# Nanobody variants against a Micrococcales 8-oxo-dGTP diphosphatase

The target is 8-oxo-dGTP diphosphatase from Micrococcales.

Target sequence: MSQALEGGGCQIILVAADGAVLLQLRDDKDWIPYPGMWAVPGGMLEPGESPLDCIVREVREELGVDLAPEVVVHLETVVRSYGVEHTFTAPLDVPADEIVLTEGQRVDWFTPEQVAQMHLAYEDDDVLAAFFAARA

Starting nanobody, numbered sequentially rather than by an antibody scheme: EVQLVESGGGLVQPGGSLTLSCAASGFIFRFWDMAWYRQAPGKKRELVAGVNIDDTTGYMDSVKGRFTISRDNAKNSVYLQMNSLRAEDTAVYYCAALDVRSTRPMYWGQGTLVTVSS

Predicted structure:
Amino acid sequence: MSQALEGGGCQIILVAADGAVLLQLRDDKDWIPYPGMWAVPGGMLEPGESPLDCIVREVREELGVDLAPEVVVHLETVVRSYGVEHTFTAPLDVPADEIVLTEGQRVDWFTPEQVAQMHLAYEDDDVLAAFFAARA
Amino acid sequence: EVQLVESGGGLVQPGGSLTLSCAASGFIFRFWDMAWYRQAPGKKRELVAGVNIDDTTGYMDSVKGRFTISRDNAKNSVYLQMNSLRAEDTAVYYCAALDVRSTRPMYWGQGTLVTVSS
Repeated sequence: MSQALEGGGCQIILVAADGAVLLQLRDDKDWIPYPGMWAVPGGMLEPGESPLDCIVREVREELGVDLAPEVVVHLETVVRSYGVEHTFTAPLDVPADEIVLTEGQRVDWFTPEQVAQMHLAYEDDDVLAAFFAARA
Repeated sequence: EVQLVESGGGLVQPGGSLTLSCAASGFIFRFWDMAWYRQAPGKKRELVAGVNIDDTTGYMDSVKGRFTISRDNAKNSVYLQMNSLRAEDTAVYYCAALDVRSTRPMYWGQGTLVTVSS
């Protein structure tokens, strides 16, 4: 339990000007959790890394985008099976086809209406529903 | 500092067996998916077997029934039991720690060579 509080992950709700959010398609291997499902971008904290530094690093590594830390807003911190999960949000207004990805990765923008009809990985359905409700 | 240290590689005859071990340190091992990859000369590194944080395992088709991956969270270790080895299994084998959120390998060992030759 104490190690779960030191480790964990970060995720970020990247929001376009029209209110769409960026989701990332998970790897489709049968031994990983939630294979082939869409999820909010994120990753695990490295040793000694702050949650803010983690999410800035993850966005750079996964999406090729350098977020200014001052535009990143912390939304919540909850406990998950892999430790503590820190959820952030930031604006991002970049078309999906201009996001630089590693081979085999896929991202796309989804409107709140599209998200409402999807089944997402982890608790991301609930996280995004709450996020959209707060902005309405 | 994160470290993954493989051991157990060597020269073995076709049909033989080896056990690879990977000792991990510097991160909270039980929160990471673990995998073995291999790379033969001139080939891309390929996923051989994986084990997630709930002990669910998966294998590439060519090794199913011959290889077994396991993890021991108390010892911060992951193992690959390789049976019925074939010449095409010759490669450098790498231990990797995979980010459970992004599914990407984040940490790699230096590799251990397995040579299957008569």

All structures and effects described here are computed predictions, plausible but untested by experiment.

## R104F

Arg104, in the binder's CDR3, lies against target Glu62 and forms a salt bridge with it. With phenylalanine here, the mutant comes out behind in the prediction. It has no reliable placement on the target, so its contacts are unknown, but losing the charge opposite Glu62 is a likely cause.

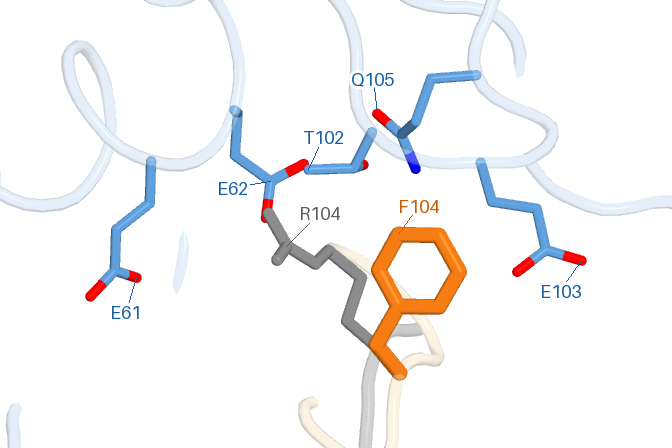
R104F near target Glu61, Glu62 and Gln105, with the old side chain gray, the new one orange and target residues blue. In every panel, a dashed line is a polar contact in that particular model; the text goes by what most predictions agree on, which may be fewer bonds.

## M34F

Met34 in CDR1 only grazes target Trp31. The predicted effect of phenylalanine is negative, and the starting design remains the parent sequence. Phe34 is just as marginal to the interface. Elsewhere, binder Leu47 loses target Lys29, while binder Arg104 gains a salt bridge to target Glu103. These mixed shifts do not clearly explain the result.

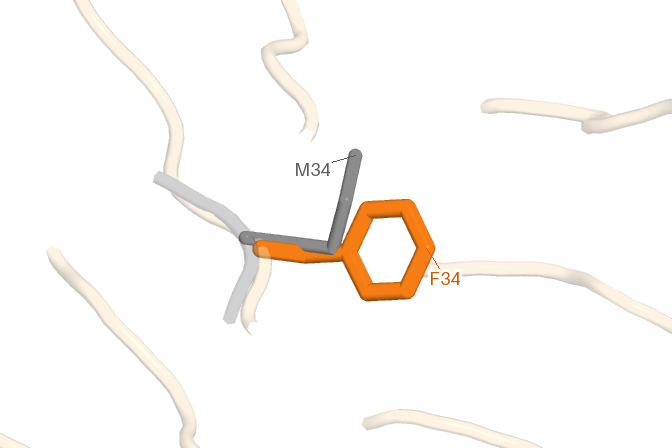
M34F, with no target residue near enough to be drawn.

## R101K

Arg101 in CDR3 hydrogen-bonds to target Gln11 and the Val40 backbone, pairs with Asp124, and rests against Gly42, Gly43, Tyr82 and Tyr122. Its own backbone bonds to target Arg26. With lysine, the modelled interaction gets stronger, and this mutant becomes the parent sequence.

Lys101 gives up target Val40, Tyr122 and Asp124, but adds a salt bridge to Glu85, a hydrogen bond to Tyr82 and contact with Met44. Its compact charged tip probably fits among these partners better than arginine's broad guanidinium group.

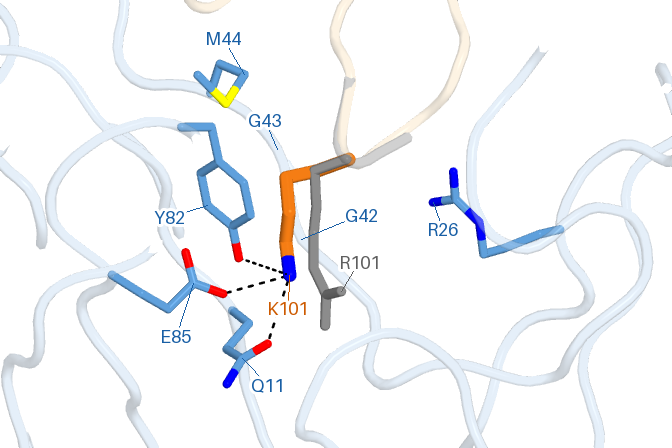
R101K among target Gln11, Arg26, Met44, Tyr82 and Glu85.

## R104N

In the new parent sequence, binder Arg104 forms salt bridges with target Glu61 and Glu62. Asparagine is predicted to be damaging and is not kept. Asn104 hydrogen-bonds to Glu62, but a short, neutral amide is probably a poor substitute for a positive charge beside this acidic helix.

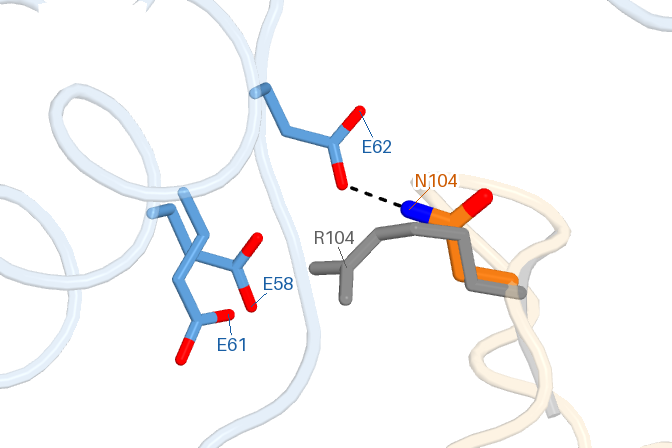
R104N beside target Glu58, Glu61 and Glu62.

## S102T

Ser102 in CDR3 makes only glancing contact with target Gly42, Gly43, Glu58 and Glu62. The threonine mutant comes out ahead in the prediction and is carried forward.

Thr102 settles against target Glu62, suggesting that the added methyl group fills spare room. Other shifts may contribute: binder Ile53 and Lys101 gain packing against target Ser81 and Glu85, respectively, although binder Val100 loses its backbone hydrogen bond to target Tyr122.

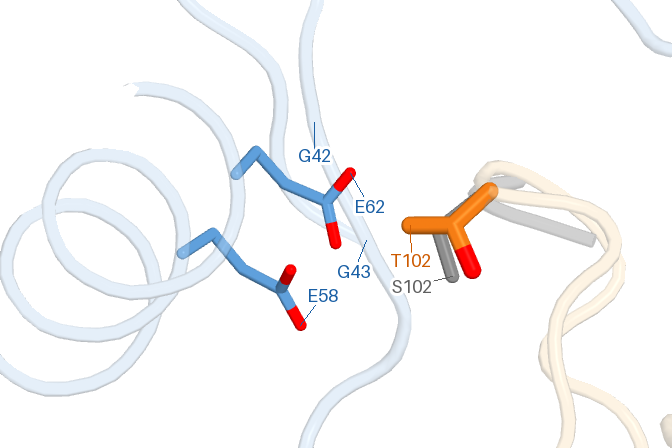
S102T with target Gly42, Gly43, Glu58 and Glu62.

## K101P

Binder Lys101 pairs with target Glu85 and hydrogen-bonds to Gln11, Tyr82 and, through its backbone, Arg26. Replacing it with proline makes the modelled interaction much weaker, so lysine stays. No dependable binding arrangement emerges. Proline has neither the reach nor the charge for lysine's side-chain contacts, and its ring may also distort the loop.

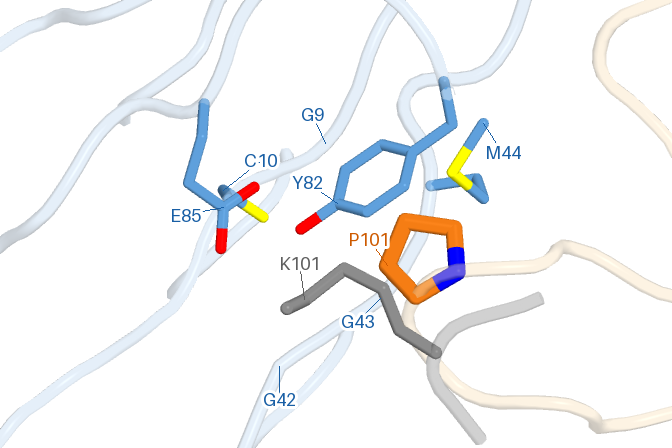
K101P laid onto the parent sequence's pose, near target Gly42, Gly43, Tyr82 and Glu85.

## F31V

Phe31 in CDR1 leans on Tyr82 and Gly83 in a target loop. Valine has a negative predicted effect and is dropped. Val31 still touches target Tyr82 and picks up Met44, but no longer reaches Gly83. A flat aromatic ring probably covers this surface better than a small branched side chain.

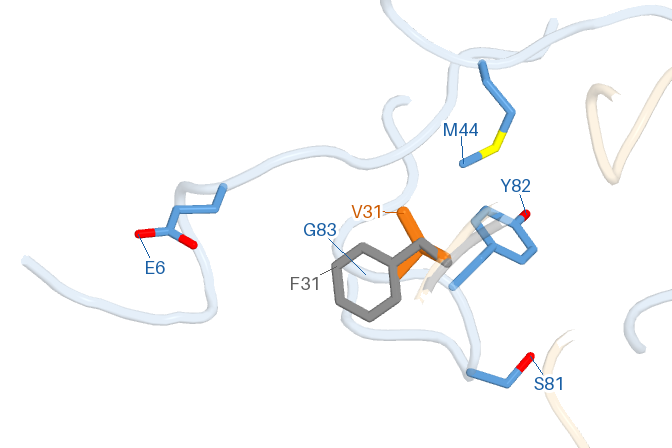
F31V near target Met44, Tyr82 and Gly83.

## N52S

Asn52 in CDR2 hydrogen-bonds to the backbone of target Trp31 and sits against Trp31 and Pro33. Serine is predicted to be tolerated, with no clear gain, and the parent sequence is unchanged. Ser52 touches both residues without the hydrogen bond, while binder Val100 regains its bond to target Tyr122. Either the lost bond matters little or the regained one offsets it.

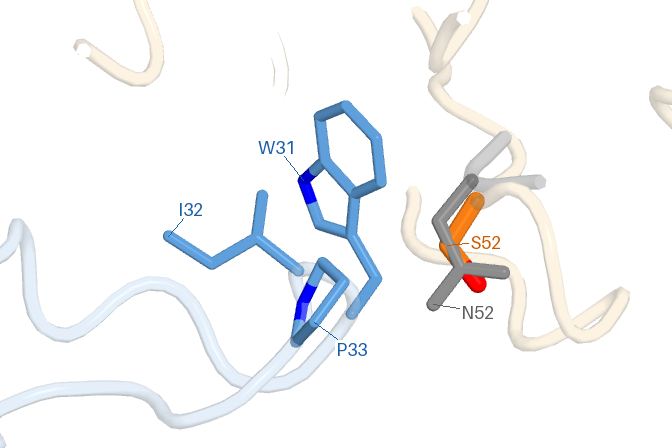
N52S beside target Trp31, Ile32 and Pro33.

## M106K

Met106 in CDR3 rests on target Glu46. Replacement with lysine is predicted to be advantageous, and it joins R101K and S102T in the parent sequence.

Lys106 preserves that contact and adds salt bridges to target Glu46 and Glu61. Lysine offers a long, flexible chain like methionine's but ends in a positive charge. Attraction to the glutamates apparently outweighs repulsion from nearby target Arg57.

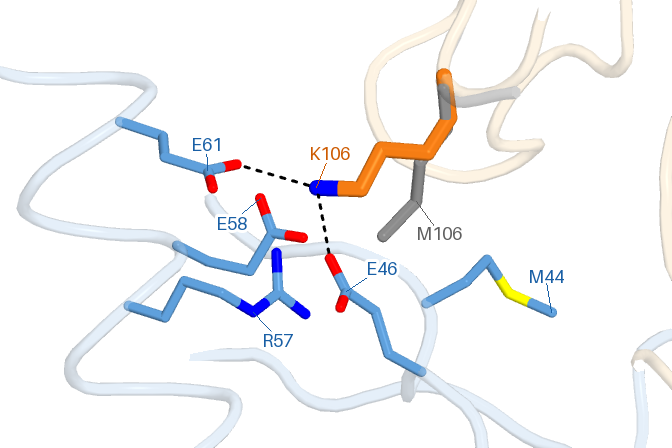
M106K among target Glu46, Arg57, Glu58 and Glu61.

## N52S with Lys106 present

Binder Asn52 still touches target Trp31 and Pro33 and bonds to the Trp31 backbone. On this background, the serine mutant comes out about level in the prediction, and asparagine is retained. Ser52 now contacts only Trp31, and no compensating bond appears elsewhere. This supports the view that asparagine's hydrogen bond is dispensable.

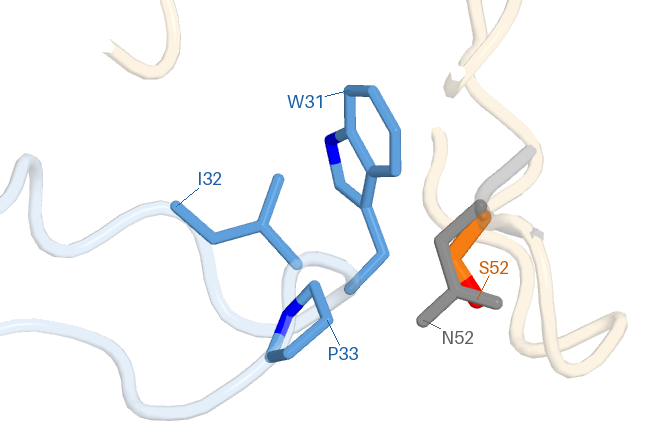
N52S with target Trp31, Ile32 and Pro33.

## D99E

Asp99 in CDR3 fits against target Gly43 and Met44 and hydrogen-bonds to the Met44 backbone, close to the like charge of Glu58. The glutamate mutant falls far behind in the prediction and is set aside. Its position on the target is uncertain. Since the charge is unchanged, the extra length is the likely problem, perhaps misplacing the hydrogen bond or pushing the carboxylate toward target Glu58.

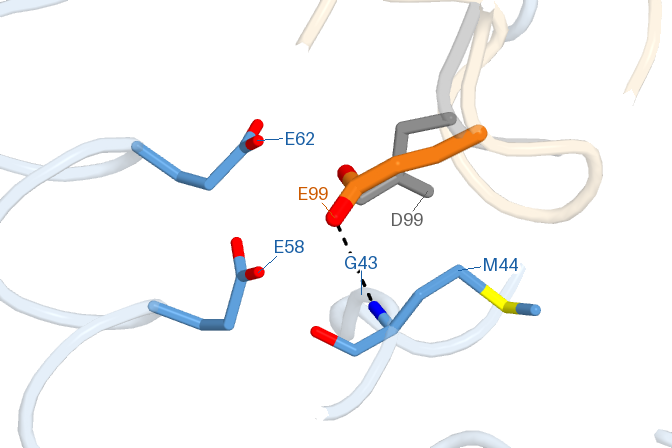
D99E near target Gly43, Met44, Glu58 and Glu62.

## N52F

Phenylalanine replaces binder Asn52, which contacts target Trp31 and Pro33. The predicted effect is strongly negative, and the parent sequence stands.

Phe52 touches target Trp31, Ile32 and Pro33 without a hydrogen bond, while binder Thr56 and Leu98 both lose contact with Trp31. Serine also lacks the bond and is tolerated, so bulk is the likelier cause: the ring may disrupt how the binder surrounds the tryptophan.

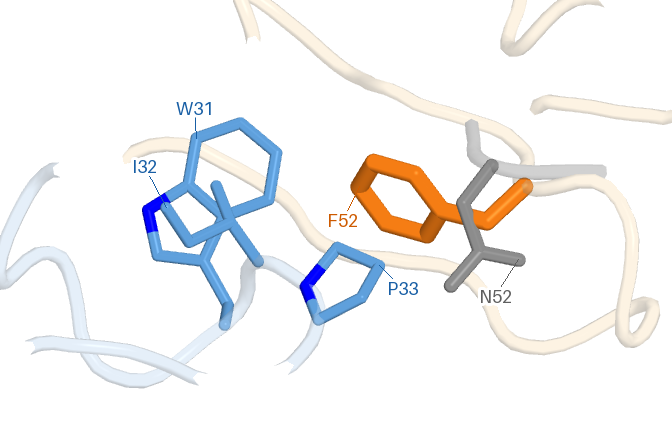
N52F beside target Trp31, Ile32 and Pro33.

## R104K

Binder Arg104 now pairs with target Glu62 and lies against Gln105. With lysine, the modelled interaction is essentially unchanged, so arginine stays. Lys104 keeps both contacts and adds hydrogen bonds to the target's Thr102 and Gln105. Taken with the phenylalanine and asparagine mutants, this suggests that positive charge matters more here than exact shape.

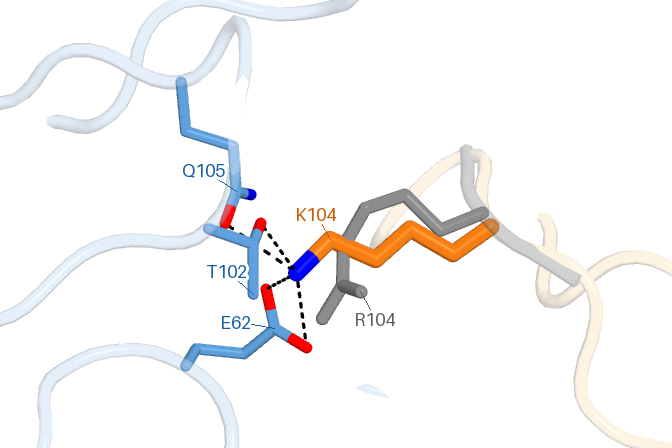
R104K with target Glu62, Thr102 and Gln105.

## D99G

Glycine removes the side chain of binder Asp99, which sits on target Gly43 and Met44 and bonds to the latter's backbone. This replacement is predicted to be severely damaging and is not adopted. The mutant cannot be placed with confidence. Lost contacts and a floppier loop are plausible reasons; together with D99E, the result points to a need for aspartate's particular reach.

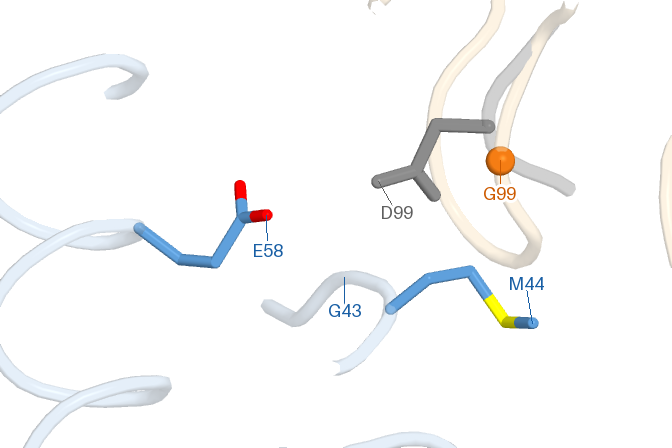
D99G near target Gly43, Met44 and Glu58.

## K101R

Binder Lys101, the partner of target Glu85, Gln11 and Tyr82, reverts to arginine with S102T and M106K in place. The modelled interaction gets much weaker, and lysine is kept.

Arg101 still bonds to target Gln11 and Tyr82 and recovers Val40 and Tyr122. However, it loses Met44 and Glu85 without restoring the original salt bridge to Asp124. An unpaired charge in this enclosed site may explain why the gap between lysine and arginine is wider than before.

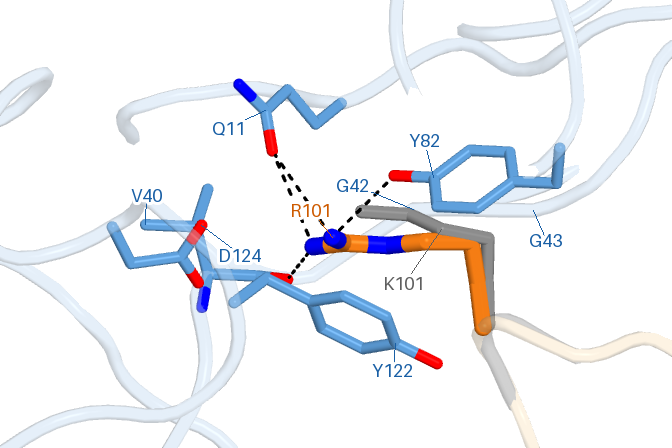
K101R among target Gln11, Val40, Tyr82, Tyr122 and Asp124.

## R101K, S102T and M106K together

The best design of the series carries these three CDR3 replacements. It comes out far ahead of the start in the prediction, with a confidently modelled interface.

Final sequence: EVQLVESGGGLVQPGGSLTLSCAASGFIFRFWDMAWYRQAPGKKRELVAGVNIDDTTGYMDSVKGRFTISRDNAKNSVYLQMNSLRAEDTAVYYCAALDVKTTRPKYWGQGTLVTVSS

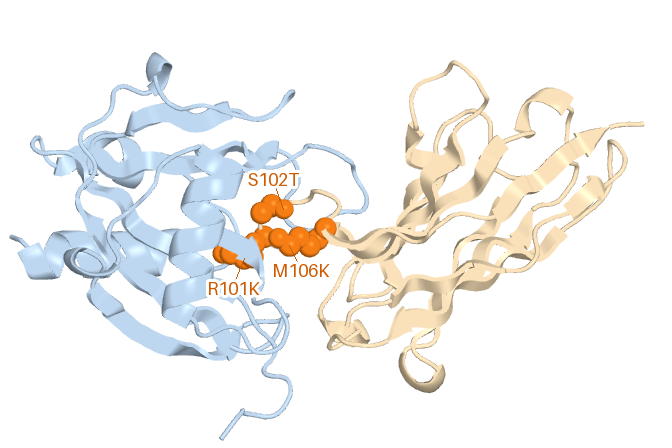
The final complex, with the target pale blue, the binder pale orange and the side chains changed by R101K, S102T and M106K as orange spheres.

The predictions favor an interface carried mainly by CDR3. They call for aspartate at binder position 99 against the target's Met44 backbone, lysine at 101 reaching target Glu85, and threonine at 102 against target Glu62. The acidic surface formed by target Glu46, Glu61 and Glu62 suits positive side chains on the binder: arginine or lysine at 104, and lysine at 106. In the binder's other loops, phenylalanine is preferred to valine at 31, beside target Tyr82, and a small polar residue suits 52, beside target Trp31.

The binder replacements to avoid, according to the predictions, are glutamate or glycine at 99, proline or arginine at 101, neutral residues at 104, and phenylalanine at 34 or 52. Conserving charge appears sufficient at 104, whereas positions 99 and 101 also need a side chain of matching length and shape.